A tryptophan on one of the target's helices lay at the edge of a nonpolar patch bordered by acidic side chains. This patch, on an ECF-subfamily RNA polymerase sigma-24 subunit from Bacteroidales, was the site addressed by a 70-residue minibinder. All structures and outcomes described here came from computation, and no affinity was measured.

Target sequence: MEEFIAGINKREEKSWGILFDFYYAPLCAYAEKFLRNHALAEDIVQETLIKIWTSSSIFDNKRHLTLYLYKAIYNNSICYLRSNRESTEINSTIENWSDTDFAATVKEELFRRLYEEIQKLPEQRRRIILLSIDGKSGKEIAELLKISPNTVKGQKSKALEALRRNTKNTPLIFLL

Starting binder sequence: EKDKRFKIYKFGDITILLLAYRGKYRIYKVDPKKEIEEVARGKIDIEKVLKKLEEAKKNNDFKELFYIKV

The binder laid its β-strands across target Trp16, Phe20, Ile50 and Trp53, with basic side chains reaching target Asp21, Glu42 and Asp43. Each edit was made to the best design so far, called the parent sequence, and compared with it.

## Trial 1: Lys7 to Leu

Changing binder Lys7 to Leu was predicted to stabilize the complex, and the variant became the parent sequence. Both side chains, on the first strand, only grazed target Glu13, while binder Arg26 lost its hydrogen bond to target Gln46. These contacts did not explain the gain.

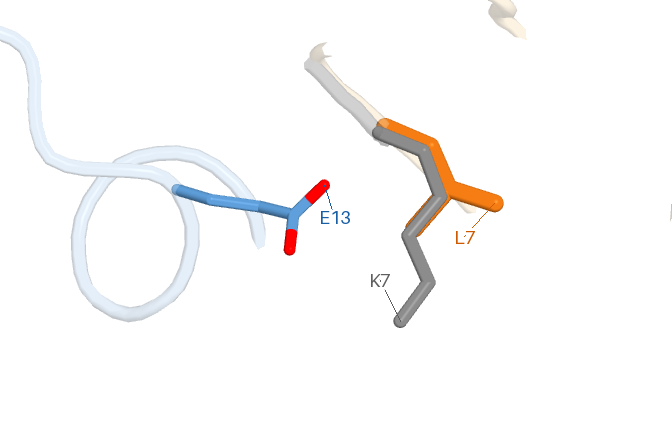
Lys7 to Leu beside target Glu13, with the old side chain in gray, the new one in orange and target residues in blue. Dashes in these pictures mark polar contacts in a single prediction; the text goes by what most predictions agree on, which may be fewer bonds.

## Trial 2: Tyr28 to Phe

Binder Tyr28 to Phe left predicted affinity about the same and was not kept. This third-strand ring still rested against target Ile50 but could no longer hydrogen-bond to target Gln46. Among several shifts elsewhere, binder Arg26 regained its bond to Gln46, which may have offset the missing hydroxyl.

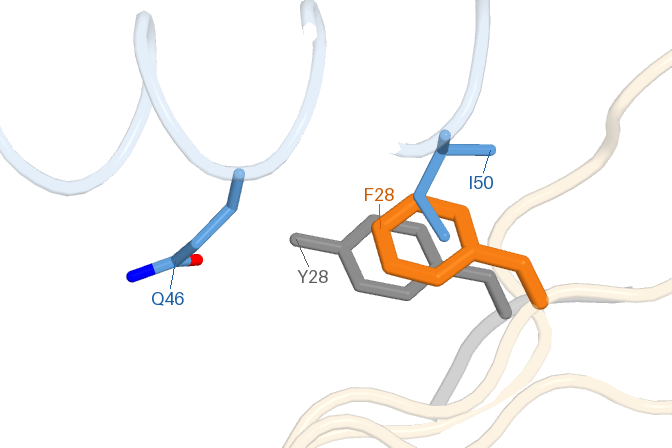
Tyr28 to Phe, with target Gln46 and Ile50.

## Trial 3: Lys29 to Val

With binder Lys29 changed to Val, predicted affinity was lower, and the parent sequence stood. Neither residue at this third-strand position made lasting contact with the target, so any effect was presumably indirect, perhaps through the binder's fold or charge.

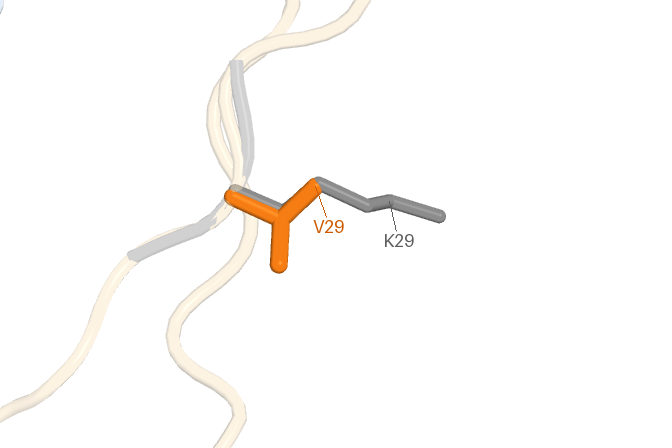
Lys29 to Val, with no target residue near enough to be drawn.

## Trial 4: Lys24 to Ile

Binder Lys24 to Ile made little difference to predicted affinity and was set aside. The third-strand lysine had formed a salt bridge with target Glu42, whereas isoleucine did not engage the target. The bridge therefore seemed to contribute little, as is common for ion pairs exposed to water.

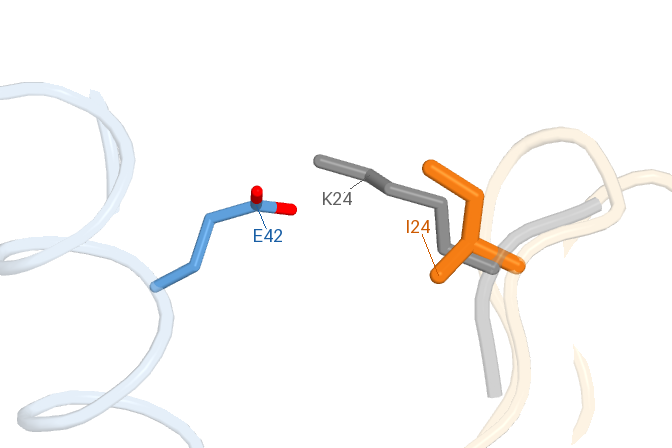
Lys24 to Ile, with target Glu42.

## Trial 5: Phe6 to Ile

The edit of binder Phe6 to Ile was predicted to destabilize the complex greatly and was discarded. From the first strand, phenylalanine had touched target Trp16, Phe20 and Trp53, but isoleucine reached only Trp16. A broad, flat ring was probably needed to span this aromatic cluster, which a smaller, branched side chain could not do.

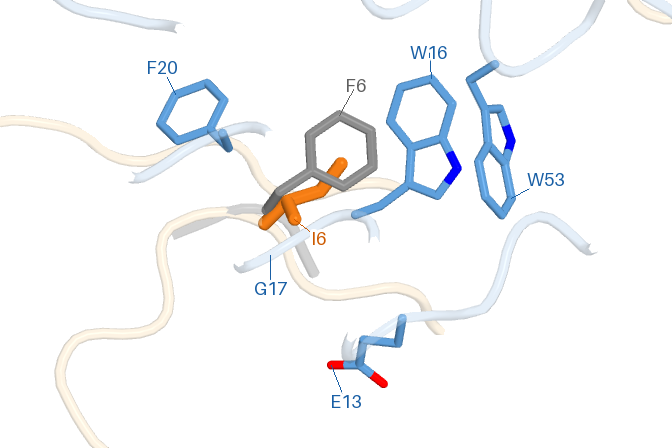
Phe6 to Ile, with target residues including Trp16, Phe20 and Trp53.

## Trial 6: Tyr28 to Lys

Predicted affinity was far lower after binder Tyr28 was changed to Lys, and the edit was dropped. Lysine stayed against target Ile50 and exchanged the hydrogen bond to target Gln46 for a salt bridge with target Glu47. Elsewhere, binder Phe6 lost target Trp53, and binder Lys4 loosened its hold. Since phenylalanine had been tolerated at position 28, the likely cause was the replacement of a ring by a flexible, charged chain beside the nonpolar patch.

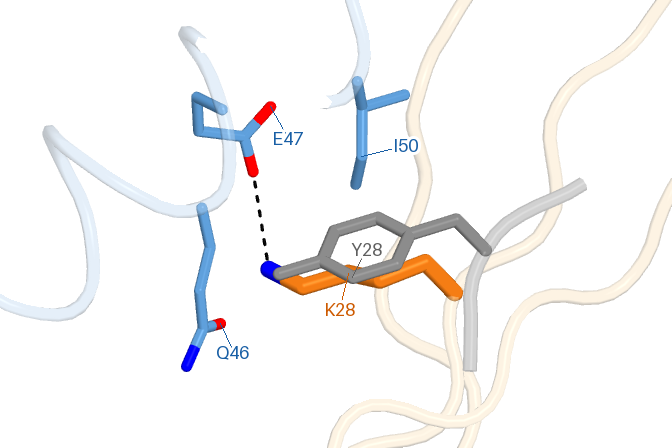
Tyr28 to Lys, with target Gln46, Glu47 and Ile50.

## Trial 7: Arg5 to Val

Binder Arg5 to Val was predicted to destabilize the complex and was not adopted. Old and new residues on the first strand both merely brushed target Phe20, and binder Leu7 moved closer to target Glu13. Nothing in these contacts accounted for the decline.

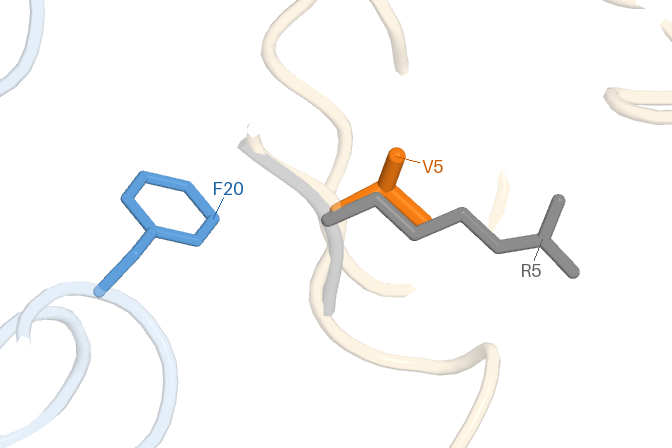
Arg5 to Val, with target Phe20.

## Trial 8: Arg5 to Lys

Changing binder Arg5 to Lys left predicted affinity essentially unchanged, so arginine stayed. Lysine made the same marginal contact with target Phe20. Taken with the valine result, this suggested a preference for a long, positively charged side chain, possibly because the nearby target surface was acidic.

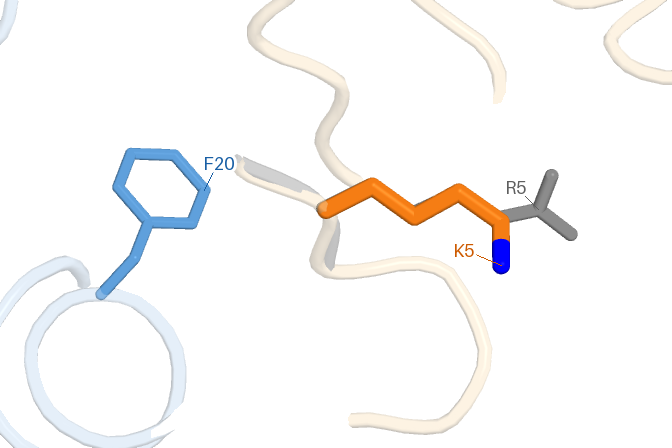
Arg5 to Lys, with target Phe20.

## Trial 9: Leu19 to Phe

For binder Leu19 to Phe, predicted affinity was much lower, and the parent sequence was retained. Leucine on the second strand had nestled among target Phe20, Gln46 and Ile50. The ring kept those neighbors and added target Leu49, but binder Phe6 lost contact with target Trp53. The extra bulk may have disturbed the surrounding fit by more than the new contact could repay.

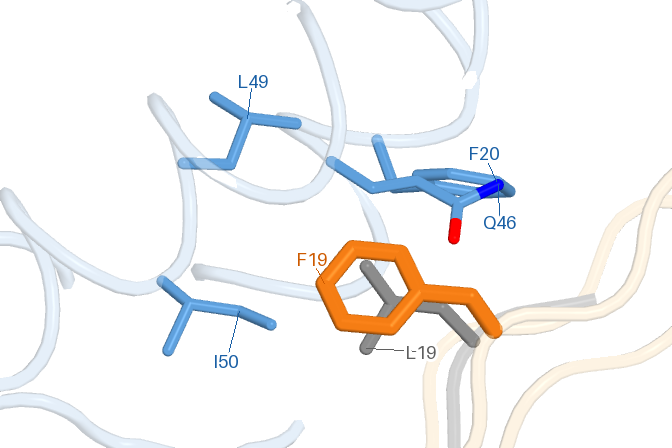
Leu19 to Phe, with target Phe20, Gln46, Leu49 and Ile50.

## Trial 10: Leu17 to Tyr

Binder Leu17 to Tyr was predicted to destabilize the complex severely and was rejected. The second-strand leucine had lain against target Ile50 and Trp53. The variant could not be placed reliably on the target, so its contacts were unknown. A large ring with a polar tip plausibly did not fit this nonpolar space.

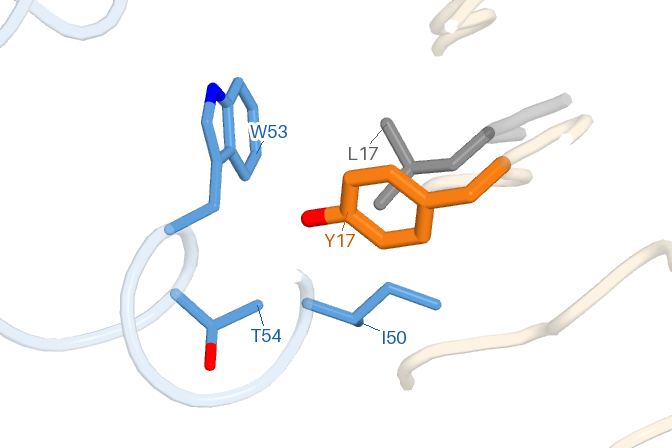
Leu17 to Tyr, with target Ile50, Trp53 and Thr54.

## Trial 11: Lys4 to Arg

Predicted affinity held about level when binder Lys4 was changed to Arg, and the edit was not carried forward. Like lysine, arginine on the first strand lay against target Phe20 and Asp21 and hydrogen-bonded to the Asp21 backbone. It also formed a salt bridge with Asp21, which brought no evident benefit.

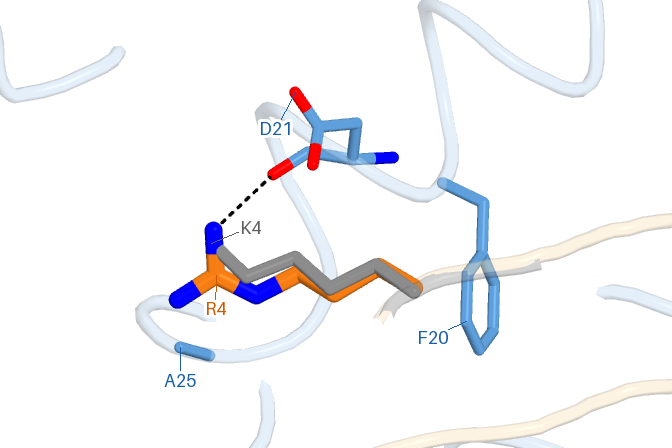
Lys4 to Arg, with target Phe20, Asp21 and Ala25.

## Trial 12: Lys4 to Leu

With binder Lys4 changed to Leu, predicted affinity was far lower, and the variant was discarded. Leucine touched target Phe20 and Tyr24 but gave up all contact with target Asp21, including the hydrogen bond. Binder Leu19 also came away from target Ile50, and binder Lys34 from target Thr54. Trading a polar link for nonpolar bulk appeared to have shifted the binder on the site.

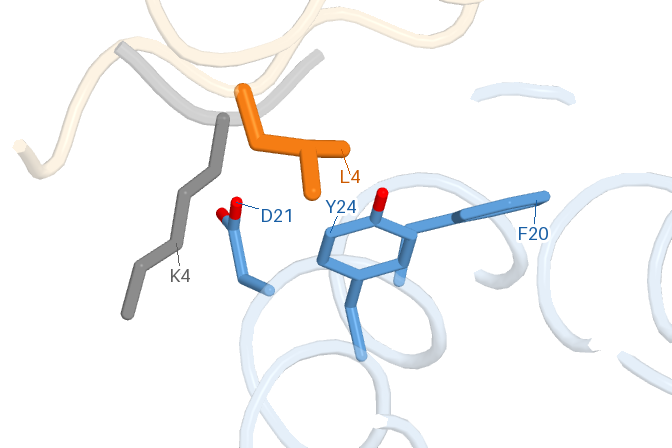
Lys4 to Leu, with target Phe20, Asp21 and Tyr24.

## Trial 13: Glu1 to Lys

Binder Glu1 to Lys had no appreciable effect on predicted affinity and was not kept. In the N-terminal loop, the glutamate's backbone had hydrogen-bonded to target Asp21, whereas lysine made no persistent contact. Neither that bond nor the sign of the charge seemed important at the chain's end.

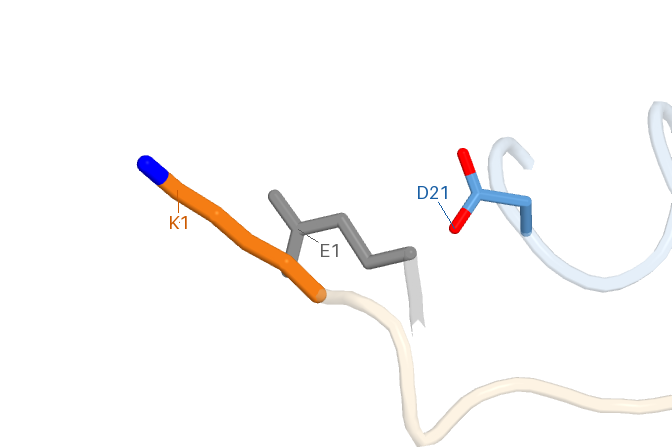
Glu1 to Lys, with target Asp21.

## Trial 14: Glu1 to His

Changing binder Glu1 to His left predicted affinity near that of the parent sequence, which remained in place. Histidine also lost the backbone bond to target Asp21 and found no other partner, consistent with a loosely held terminus.

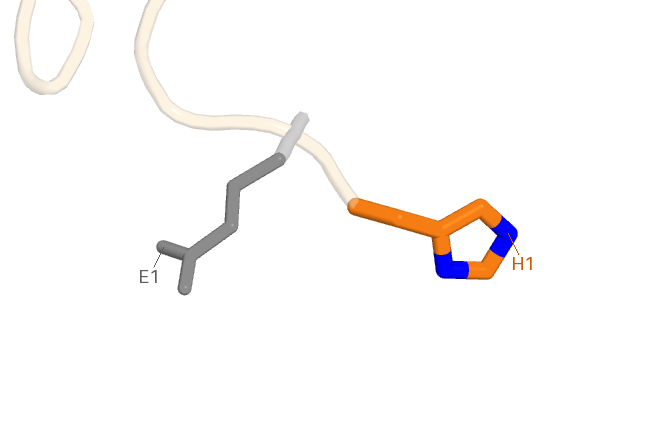
Glu1 to His, with the old binder laid onto the new pose and no target residue near enough to be drawn.

## Trial 15: Lys4 to Gly

Binder Lys4 to Gly was predicted to stabilize the complex, and this variant became the parent sequence. The side-chain contacts with target Phe20 and Asp21 disappeared, but the backbones of Gly4 and binder Asp3 now hydrogen-bonded to Asp21. Binder Leu7 also closed on target Glu13 and binder Tyr21 on target Ala25, while binder Val30 left target Thr54.

Removing the side chain probably let the main chain approach the target more closely. Lysine, arginine and glycine all maintained a hydrogen bond with Asp21, and only leucine, which fared much worse, did not.

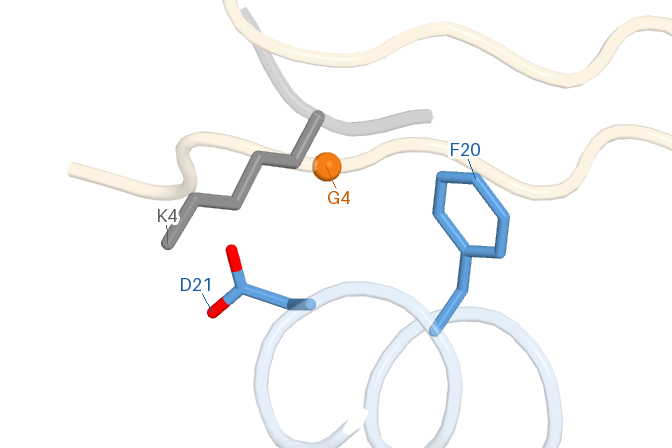
Lys4 to Gly, with target Phe20 and Asp21.

## Trial 16: Leu17 to Val

Predicted affinity was about the same for binder Leu17 to Val, so leucine was retained. The shorter side chain still met target Ile50 but no longer reached target Trp53. Given the tyrosine result, this position appeared to tolerate a smaller aliphatic residue much better than a bulky aromatic one.

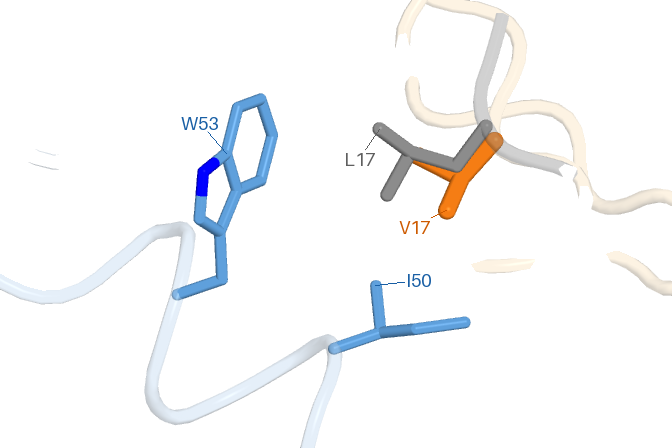
Leu17 to Val, with target Ile50 and Trp53.

## Trial 17: Tyr28 to Phe

Binder Tyr28 to Phe, now made in the parent sequence carrying Gly4, again left predicted affinity roughly unchanged and was not adopted. As before, the ring stayed against target Ile50, and binder Arg26 took over hydrogen bonding to target Gln46. The repeat supported the view that the ring mattered more than its hydroxyl.

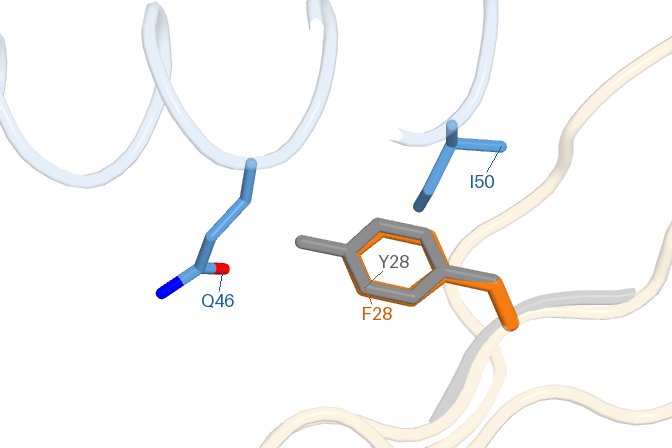
Tyr28 to Phe, with target Gln46 and Ile50.

## Trial 18: Leu19 to Ile

The edit of binder Leu19 to Ile was predicted to destabilize the complex greatly and was dropped. Isoleucine kept target Phe20 and Ile50 but lost target Gln46, which binder Arg26 touched instead. Because the two side chains are isomers, shape was the likely cause: neither branching nearer the backbone nor, earlier, a larger ring could stand in for leucine.

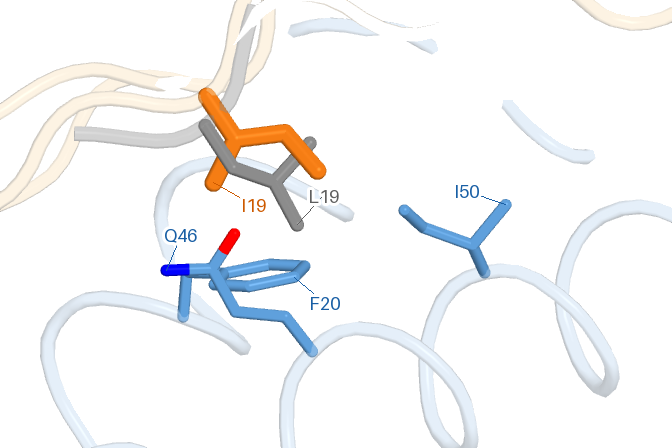
Leu19 to Ile, with target Phe20, Gln46 and Ile50.

## Final design and site preferences

The best design came from trial 15 and combined Lys7 to Leu with Lys4 to Gly. Its predicted affinity was far higher than that of the starting design, and its interface was modelled with confidence.

Final binder sequence: EKDGRFLIYKFGDITILLLAYRGKYRIYKVDPKKEIEEVARGKIDIEKVLKKLEEAKKNNDFKELFYIKV

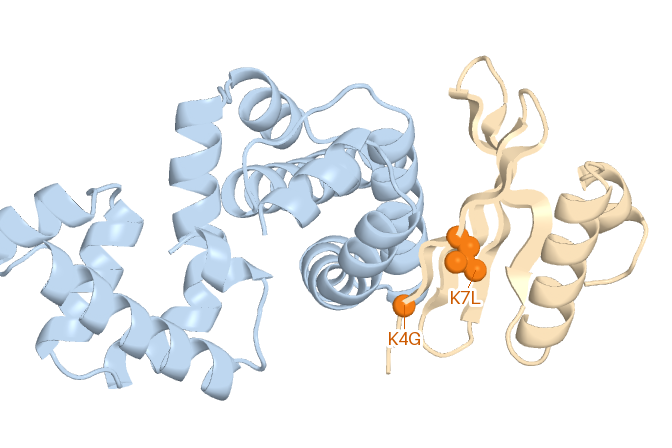
The final complex, with the target in pale blue, the binder in pale orange and the side chains that differ from the start as orange spheres.

The predictions favored a closely fitted nonpolar core at binder positions 6, 17, 19 and 28. Position 6 preferred phenylalanine spanning target Trp16, Phe20 and Trp53, and position 19 preferred leucine among target Phe20, Gln46 and Ile50. Beside Ile50, position 17 accepted leucine or valine, and position 28 tyrosine or phenylalanine. Binder Ile8, Thr15, Tyr21 and Ile36 extended this surface but were not tested.

At the rim, the predictions favored glycine at binder position 4, with backbone hydrogen bonding to target Asp21. For less clear reasons, they also favored leucine at position 7, a basic residue at position 5 and lysine over valine at position 29. Position 1 was permissive, and salt bridges from positions 4 and 24 counted for little. Binder Arg26 and Arg41 paired with target Asp43, although their contribution was not tested.

The changes to avoid, according to the predictions, were shrinking the ring at position 6 to isoleucine, adding aromatic bulk at 17 or 19, moving the branch point at 19, replacing the ring at 28 with lysine, and placing a nonpolar side chain such as leucine at position 4.